# Tyrosines, an Arginine and a Histidine-Rich Face: Maturing an Antibody Fv against a Galectin

## The surface and the starting antibody

The antibody covers a face of the target where β-strands meet neighbouring loops. Histidines are plentiful there, an arginine stands near the middle, and acidic and small hydrophobic residues lie around it. The target is a galectin from Actinomycetes, possibly one domain of a longer protein; galectins are best known for binding β-galactoside sugars. The binder is an Fv, a heavy variable domain (VH) paired with a light one (VL).

Target sequence: MNEYFYFEVGQYERHLVEYHYDRMWGRVRITVDHHPVVQSSLLLSFAMTKRFEFTVGHQERHHVIIDKTRKVLLAGFRPSTYNVYVDGRFAFAHEAV

Starting Fv, VH then VL: VH: DVHLQESGPGLVKPSQSLSLTCYVTGYSITSFYDLTWIRQFPGNKLEWMGYIYYNGITYYNPSLKNRISITRDTSKNQFFLKLNSVTAEDTASYYCAAQPLVNTPQGWYWGQGTTLTVSS VL: QIVLTQSPAIMSASPGEKVTLTCSASSTVNSYFLYWYQQKPGSSPKLWIYSASNLASGVPARFSGSGSGTSYSLTISSLEAEDGASYFCHQSSLVPDTFGGGTKLEIK

A model of the two together, with the target as the first chain:
Amino acid sequence: MNEYFYFEVGQYERHLVEYHYDRMWGRVRITVDHHPVVQSSLLLSFAMTKRFEFTVGHQERHHVIIDKTRKVLLAGFRPSTYNVYVDGRFAFAHEAV
Amino acid sequence: DVHLQESGPGLVKPSQSLSLTCYVTGYSITSFYDLTWIRQFPGNKLEWMGYIYYNGITYYNPSLKNRISITRDTSKNQFFLKLNSVTAEDTASYYCAAQPLVNTPQGWYWGQGTTLTVSS
Amino acid sequence: QIVLTQSPAIMSASPGEKVTLTCSASSTVNSYFLYWYQQKPGSSPKLWIYSASNLASGVPARFSGSGSGTSYSLTISSLEAEDGASYFCHQSSLVPDTFGGGTKLEIK
């Protein structure tokens, strides 16, 4: 099962951010314009919230935070909530299925 | 530990080209967000010269764009500055620097600097 | 181009005094990309404050940074003799990157 979402960052210099999470291997991959900026494994992570942060843009720069929050439920259920911040301001939330 | 060290000729004649090398150890240059050249004039004014980003794209200070080239050799873990048609106004200390993917307490990594004098 | 202005160019103060250095921008700077550097003679600039308010590694707790938009400051709560240096602000939120002209802090 894979979790996926995307969004654009920038006013005059627009960039595509894509988020991939492979539940099978616990792998996170975040790309900016198809270039990997985060590659991480959560396979052995026990944290309820994991923060990913990175810079977007070359001439117009932005700081992006993606907070992944998971709920530990009985019977191994693993829904994720994502909160995205751009330049310290909340941009949107994404609920995985 | 990340370390940057500039190397260059020290003295260049007017109208010639300046070539500098930044030697990087302790970290792959492909893992930084950008690789940068900055110069400091007599009187301590700092000037950003340009970036080469992780994806190879370059942006230069408009004051230098027709004279400047920044390149890299990822197999040698080095990056380079070329500045054409130098004049006495290009006399400065030249620094290479690198920025991590996000701000950290270790921050921007700067080389020691190398002084370049343009004199006939 | 965002012009960063630091005034005065030279400032003198005694140990134990509170010192505030200012950096004014000609237009809004994204504070995440606002930096301060300390430079002593013969050395390269050293990162001192990043993202306007965070101390770099090894920076004493008497230093602090604040500001947003077009107005930024670096404060030393109680000056020590070792704090004599030049301090530069730097923005990298919008190319071209720019530096302030610096303030040289002299210890009386």

Antibody residues are counted straight along each chain, not by an antibody numbering scheme. Structures and outcomes alike are computed, not measured: the binding effects are plausible, but they remain predictions.

In the starting model, target Arg61 is the hub. VH Asp34 forms a salt bridge with it, VH Gln99 hydrogen-bonds to it, and VH Tyr51 and VL Phe33 lie against it. Around target His58 gather VH Tyr53, Tyr54, Asn55 and Tyr59, all from CDR-H2. VH Val102 touches target Glu53 and Phe54, while VL Tyr32 covers target His63. Each mutant below is built on the current lead, the best design so far, and compared with it.

## VH p.Tyr54Lys + VL p.Phe33Leu

This mutant is predicted to be strongly harmful, so the starting Fv stays the current lead. VH Tyr54, in CDR-H2, rests on target His35 and His58; VL Phe33, in CDR-L1, spans target Thr55, Arg61 and His62. With lysine and leucine in their places, the model finds no placement it can trust, so there are no new contacts to read. Lysine swaps an aromatic ring for a charged, flexible chain, which may suit the histidines poorly, but the pair cannot show which edit does the damage.

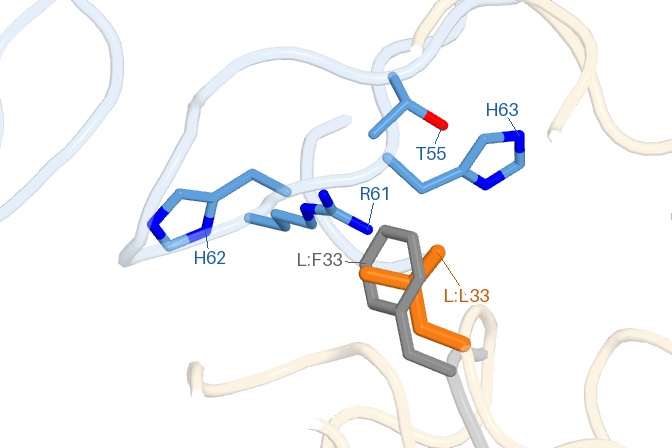
VL p.Phe33Leu, with the old side chain in gray, the new one in orange and target Thr55, Arg61, His62 and His63 in blue. Here and below, any dashes link polar atoms that lie close in one sampled model; the text counts only contacts that most of the models share.

## VH p.Tyr54His + VL p.Phe33Gly

The same two positions change again, and binding is again predicted to weaken greatly. The current lead is still the starting Fv. Histidine at VH 54 keeps a ring, though a smaller one than tyrosine's, while glycine at VL 33 removes the side chain altogether. Once more the model offers no dependable pose. Losing aromatic bulk at both sites is a likely contributor, but the two effects cannot be separated.

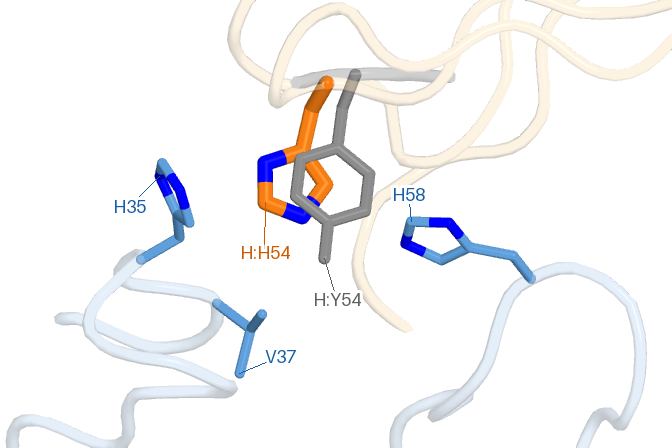
VH p.Tyr54His beside target His35, Val37 and His58.

## VH p.Phe32Tyr + VL p.Leu94Arg

Together these edits are predicted to be helpful, and the mutant becomes the current lead. VH Phe32, in CDR-H1, has no lasting contact with the target. Tyr32 lies against target Val37 and hydrogen-bonds to the backbone of target Thr55. In CDR-L3, VL Leu94 only grazes target Gln59 and Glu60, and Arg94 does little more at Gln59. Some neighbouring contacts are exchanged: VH Tyr33 lets go of target Thr55 and Gly57, while VL Ser92 gains a backbone hydrogen bond to target Arg61. The tyrosine's added hydroxyl, which lets it make a polar contact as well as a hydrophobic one, probably helps, though this pair alone does not prove it.

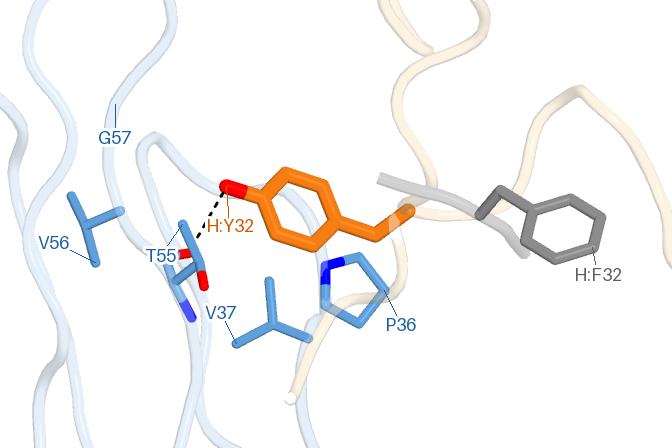
VH p.Phe32Tyr near target Pro36, Val37, Thr55, Val56 and Gly57, with the old binder laid onto the new pose.

## VH p.Asp34Ile + VH p.Tyr59Asn

Binding is predicted to weaken severely, and the current lead is kept. In CDR-H1, VH Asp34 makes the salt bridge with target Arg61. In CDR-H2, VH Tyr59 lies on target His58 and Gln59 and hydrogen-bonds to Gln59. The model cannot place the isoleucine and asparagine version reliably. Isoleucine has no charge to offer the arginine, a plausible part of the loss, but asparagine also gives up an aromatic ring, and the two edits are not tested apart here.

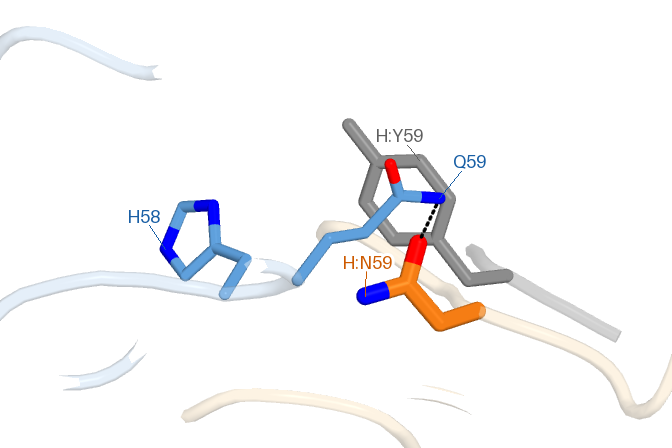
VH p.Tyr59Asn at target His58 and Gln59.

## VH p.Tyr53His

This single edit is predicted to be very harmful, and the current lead does not change. VH Tyr53, in CDR-H2, covers target His58 and hydrogen-bonds to its backbone. His53 still touches His58 and still forms a hydrogen bond with it, so the local contacts look largely preserved. Farther off, VH Tyr32 loses both target Val37 and the backbone of target Thr55. The smaller ring may hold this part of the interface less well, but the contacts do not fully account for so large a drop.

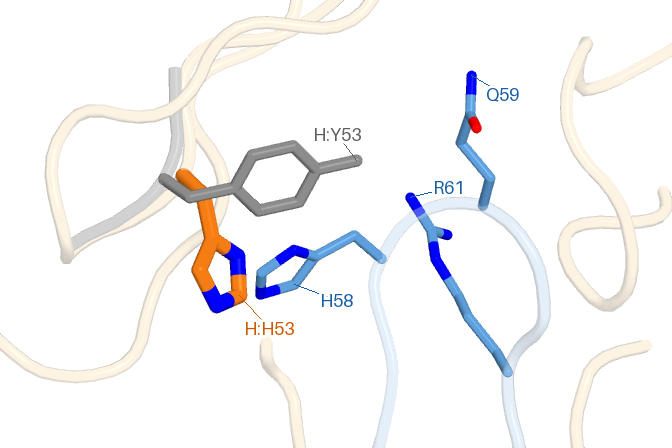
VH p.Tyr53His beside target His58, Gln59 and Arg61.

## VH p.Tyr53Gly + VL p.Ser92Arg

Here too the predicted effect is strongly harmful, and the current lead stands. Gly53 keeps no lasting contact with the target, so tyrosine's hold on target His58 is gone. In CDR-L3, VL Arg92 retains the backbone hydrogen bond to target Arg61, but its side chain lies against that arginine, placing two positive charges close together. VH Gln99 also loses its hydrogen bond to Arg61. Charge repulsion is a reasonable suspect alongside the missing tyrosine, and their shares remain unknown.

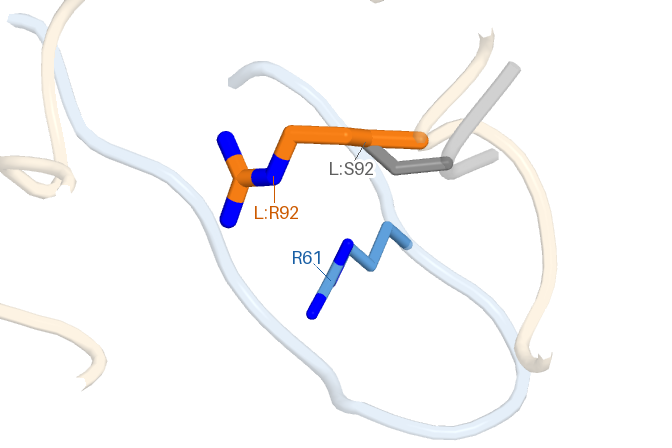
VL p.Ser92Arg facing target Arg61.

## VL p.Arg94Leu

Returning this position to leucine is predicted to be harmless, with no meaningful change in binding, and the current lead keeps Arg94. In CDR-L3, the arginine just brushes target Gln59; the leucine just brushes Gln59 and Glu60. Neither side chain has much of a grip, which probably explains why the swap matters so little. It also suggests that VH Tyr32, rather than VL Arg94, accounts for most of the gain when those two arrived together.

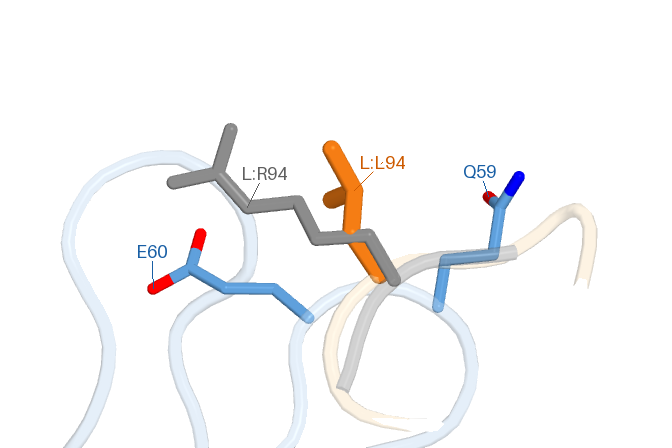
VL p.Arg94Leu near target Gln59 and Glu60.

## VH p.Tyr59Glu

Glutamate at this CDR-H2 position is predicted to be harmful, and the current lead remains in place. Tyr59 touches target His58 and Gln59 and hydrogen-bonds to Gln59. Glu59 keeps both its contact and its hydrogen bond at Gln59 but no longer reaches His58. Elsewhere, VH Tyr32 loses its hydrogen bond to the backbone of target Thr55. The likeliest reason is the loss of the aromatic ring, which the remaining polar contact does not make up for.

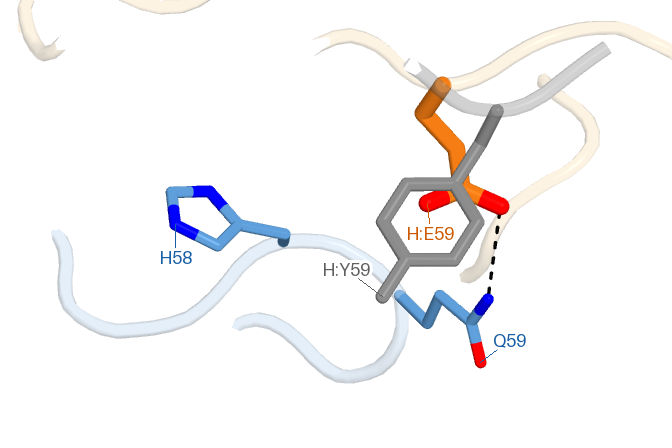
VH p.Tyr59Glu at target His58 and Gln59.

## VL p.Phe33Leu

Alone on the current lead, this edit is predicted to strengthen binding greatly, and the mutant becomes the new current lead. The local contacts point the other way. In CDR-L1, Phe33 spans target Thr55, Arg61, His62 and His63, whereas Leu33 keeps only Arg61. Other residues shift: VH Tyr32 now also lies on Thr55, VH Asn55 hydrogen-bonds to target His58, and the backbone of VH Thr30 hydrogen-bonds to target His35. VH Leu101 and Val102 give up contacts in exchange. The contacts do not clearly explain the size of this gain.

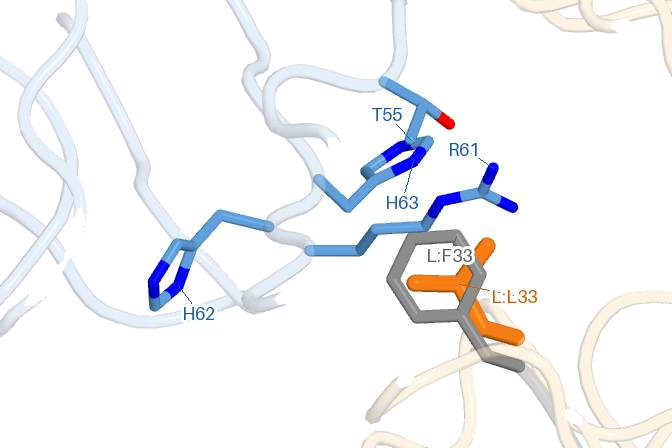
VL p.Phe33Leu near target Thr55, Arg61, His62 and His63.

## VH p.Asn55Asp

Exchanging asparagine for aspartate is predicted to be harmless; binding stays about level, and the current lead retains Asn55. Both side chains, in CDR-H2, hydrogen-bond to target His58. Nearby, VH Tyr54 loses its contact with His58 while VH Ile57 gains one. The two residues are similar in size and both polar, which fits the flat result.

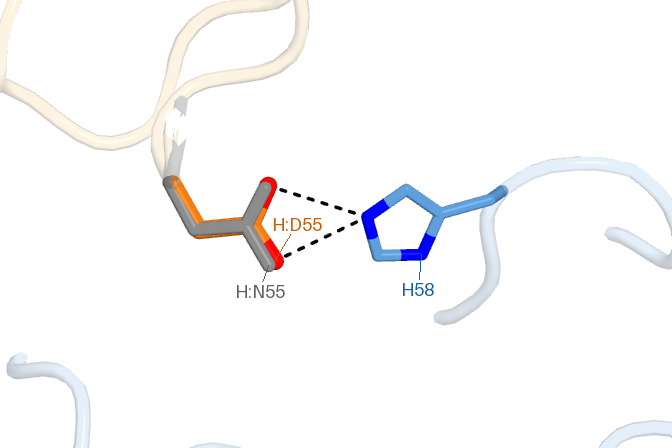
VH p.Asn55Asp beside target His58.

## VL p.Tyr32Arg

This edit is predicted to weaken binding drastically, leaving the current lead as it was. In CDR-L1, VL Tyr32 covers target His63, Asp87 and Gly88. Arg32 holds on to His63 alone. A positive charge near Asp87 might look attractive, yet the modelled arginine makes no contact with it. Losing the tyrosine's broad aromatic surface is the more probable cause.

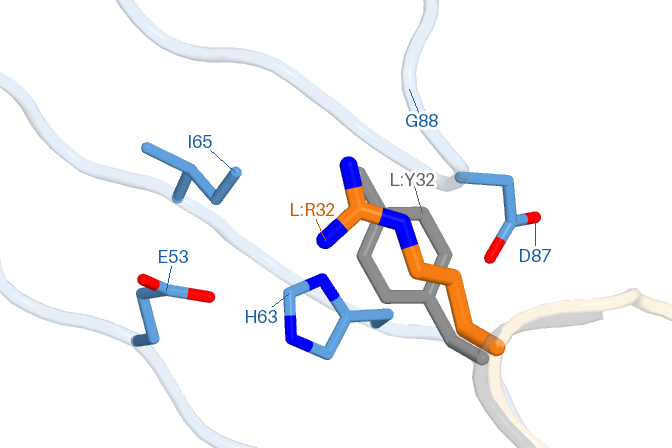
VL p.Tyr32Arg near target Glu53, His63, Ile65, Asp87 and Gly88.

## VH p.Asn55Asp + VH p.Asn103Gly

The pair is predicted to be harmless, about equal to the current lead, which is retained. Asp55 keeps the hydrogen bond to target His58. In CDR-H3, VH Asn103 pairs backbone to backbone with target Glu53, and its side chain touches Glu53 and His63. Gly103 gives up the side-chain contacts but keeps the backbone pairing, while VH Pro105 moves onto His63. That preserved pairing may be why so little is lost.

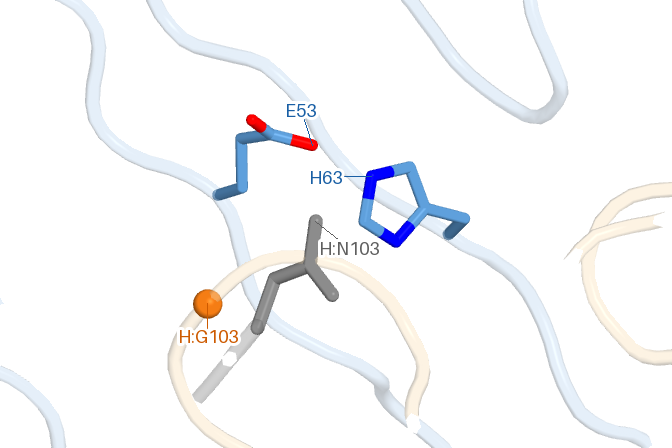
VH p.Asn103Gly at target Glu53 and His63.

## VH p.Asn103Gly + VL p.Leu33Phe

Together these edits are predicted to be helpful, and the mutant takes over as the current lead. Gly103 again keeps its backbone pairing with target Glu53, with VH Pro105 on target His63. VL Phe33 again covers Thr55, Arg61, His62 and His63, where Leu33 touched only Arg61. The larger aromatic side chain may contribute through this wider contact. Still, leucine was favored here in an earlier background, and no mutant separates the two edits, so neither earns sole credit.

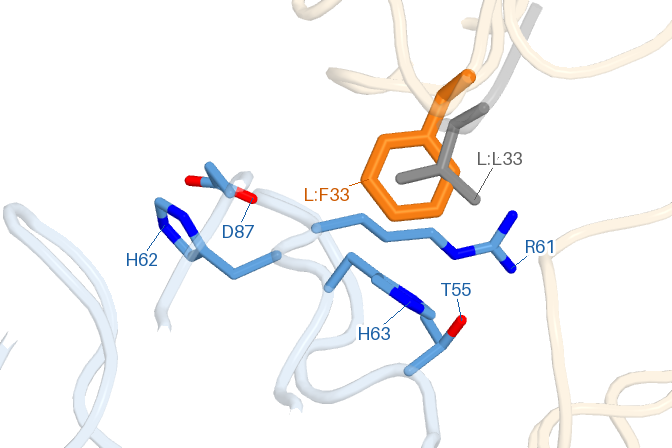
VL p.Leu33Phe near target Thr55, Arg61, His62, His63 and Asp87.

## VH p.Tyr59Asn + VL p.Phe33Arg

Binding is predicted to weaken very strongly, and the current lead holds. VH Tyr59 lies on target Gln59, and VL Phe33 spans the patch around target Arg61. The model gives no trustworthy position for the asparagine and arginine that replace them. Arginine would bring positive charge towards Arg61, a plausible liability, while asparagine removes another ring; the pair leaves their shares open.

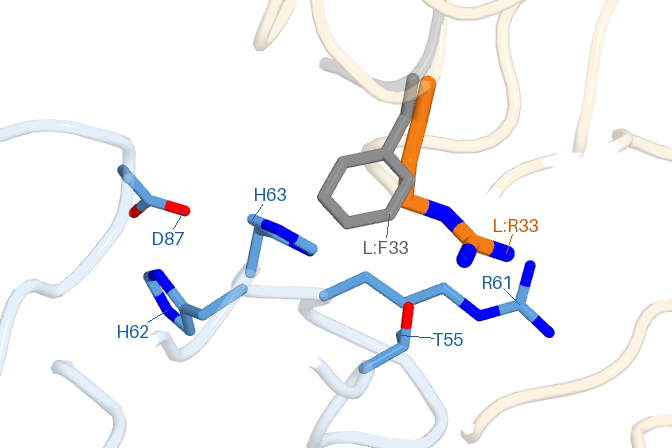
VL p.Phe33Arg near target Thr55, Arg61, His62, His63 and Asp87, with the variant laid onto the earlier design's pose.

## VH p.Tyr54His + VL p.Tyr32Leu

The double mutant is predicted to be harmful, so the current lead goes forward unchanged. VH His54 still touches target His35 but loses His58. VL Leu32 keeps target Asp87 but loses His63 and Gly88. VH Asn55 also drops its hydrogen bond to His58. Both edits shrink a tyrosine, and the reduced coverage probably matters, though its cost cannot be assigned to one site.

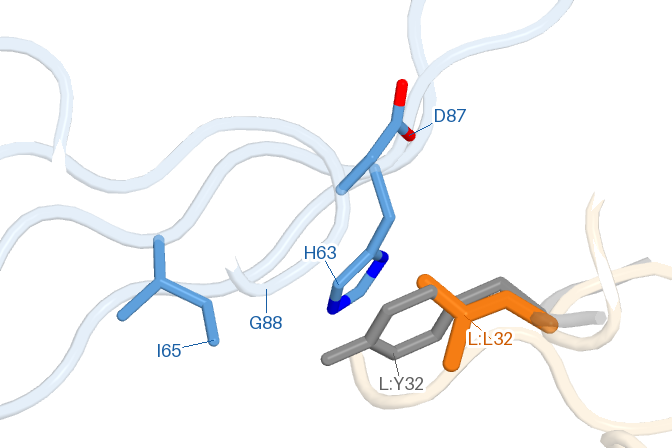
VL p.Tyr32Leu near target His63, Ile65, Asp87 and Gly88.

## The final design

The best design overall is the mutant that joined VH Gly103 with VL Phe33. It differs from the starting Fv by VH p.Phe32Tyr + VH p.Asn103Gly + VL p.Leu94Arg, and is predicted to bind far better.

Final Fv, VH then VL: VH: DVHLQESGPGLVKPSQSLSLTCYVTGYSITSYYDLTWIRQFPGNKLEWMGYIYYNGITYYNPSLKNRISITRDTSKNQFFLKLNSVTAEDTASYYCAAQPLVGTPQGWYWGQGTTLTVSS VL: QIVLTQSPAIMSASPGEKVTLTCSASSTVNSYFLYWYQQKPGSSPKLWIYSASNLASGVPARFSGSGSGTSYSLTISSLEAEDGASYFCHQSSRVPDTFGGGTKLEIK

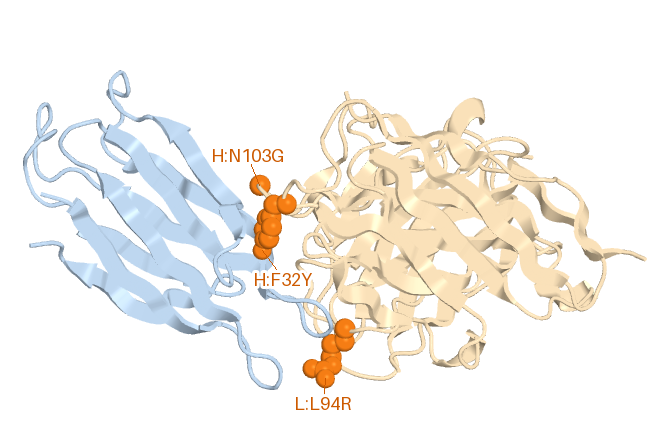
The whole final complex, with the target in pale blue, the binder in pale orange and the side chains that differ from the start as orange spheres.

## What this target wants from a binder

The predictions favor an aromatic framework around target His58. VH Tyr53 looks essential, since histidine alone is strongly harmful and glycine fails in a pair. VH Tyr59 also merits keeping: glutamate alone is harmful, and asparagine fails in both pairs. VH Tyr54 is probably similar, but its lysine and histidine versions were only tested with other edits. At VH 55, asparagine and aspartate serve about equally well.

Target Arg61 appears to want a negative partner, and VH Asp34 supplies it. Replacing that charge with a hydrophobic side chain is risky, though this was seen only in a pair. Adding positive charge close by, at VL 92 or VL 33, also looks unwise, with the same caveat.

On the light chain, VL Tyr32 should stay a broad aromatic; arginine alone is very harmful. VL 33 is less settled: both phenylalanine and leucine appear in improved designs, so its best choice seems to depend on the background. VL 94 hardly matters as leucine or arginine.

VH Tyr32 is favored for pairing a hydrophobic contact with a polar one. At VH 103, glycine is tolerated, probably because the backbone pairing with target Glu53 survives. Overall, the predictions favor keeping the tyrosines and the acidic partner for Arg61, and exploring first where side chains touch the target least.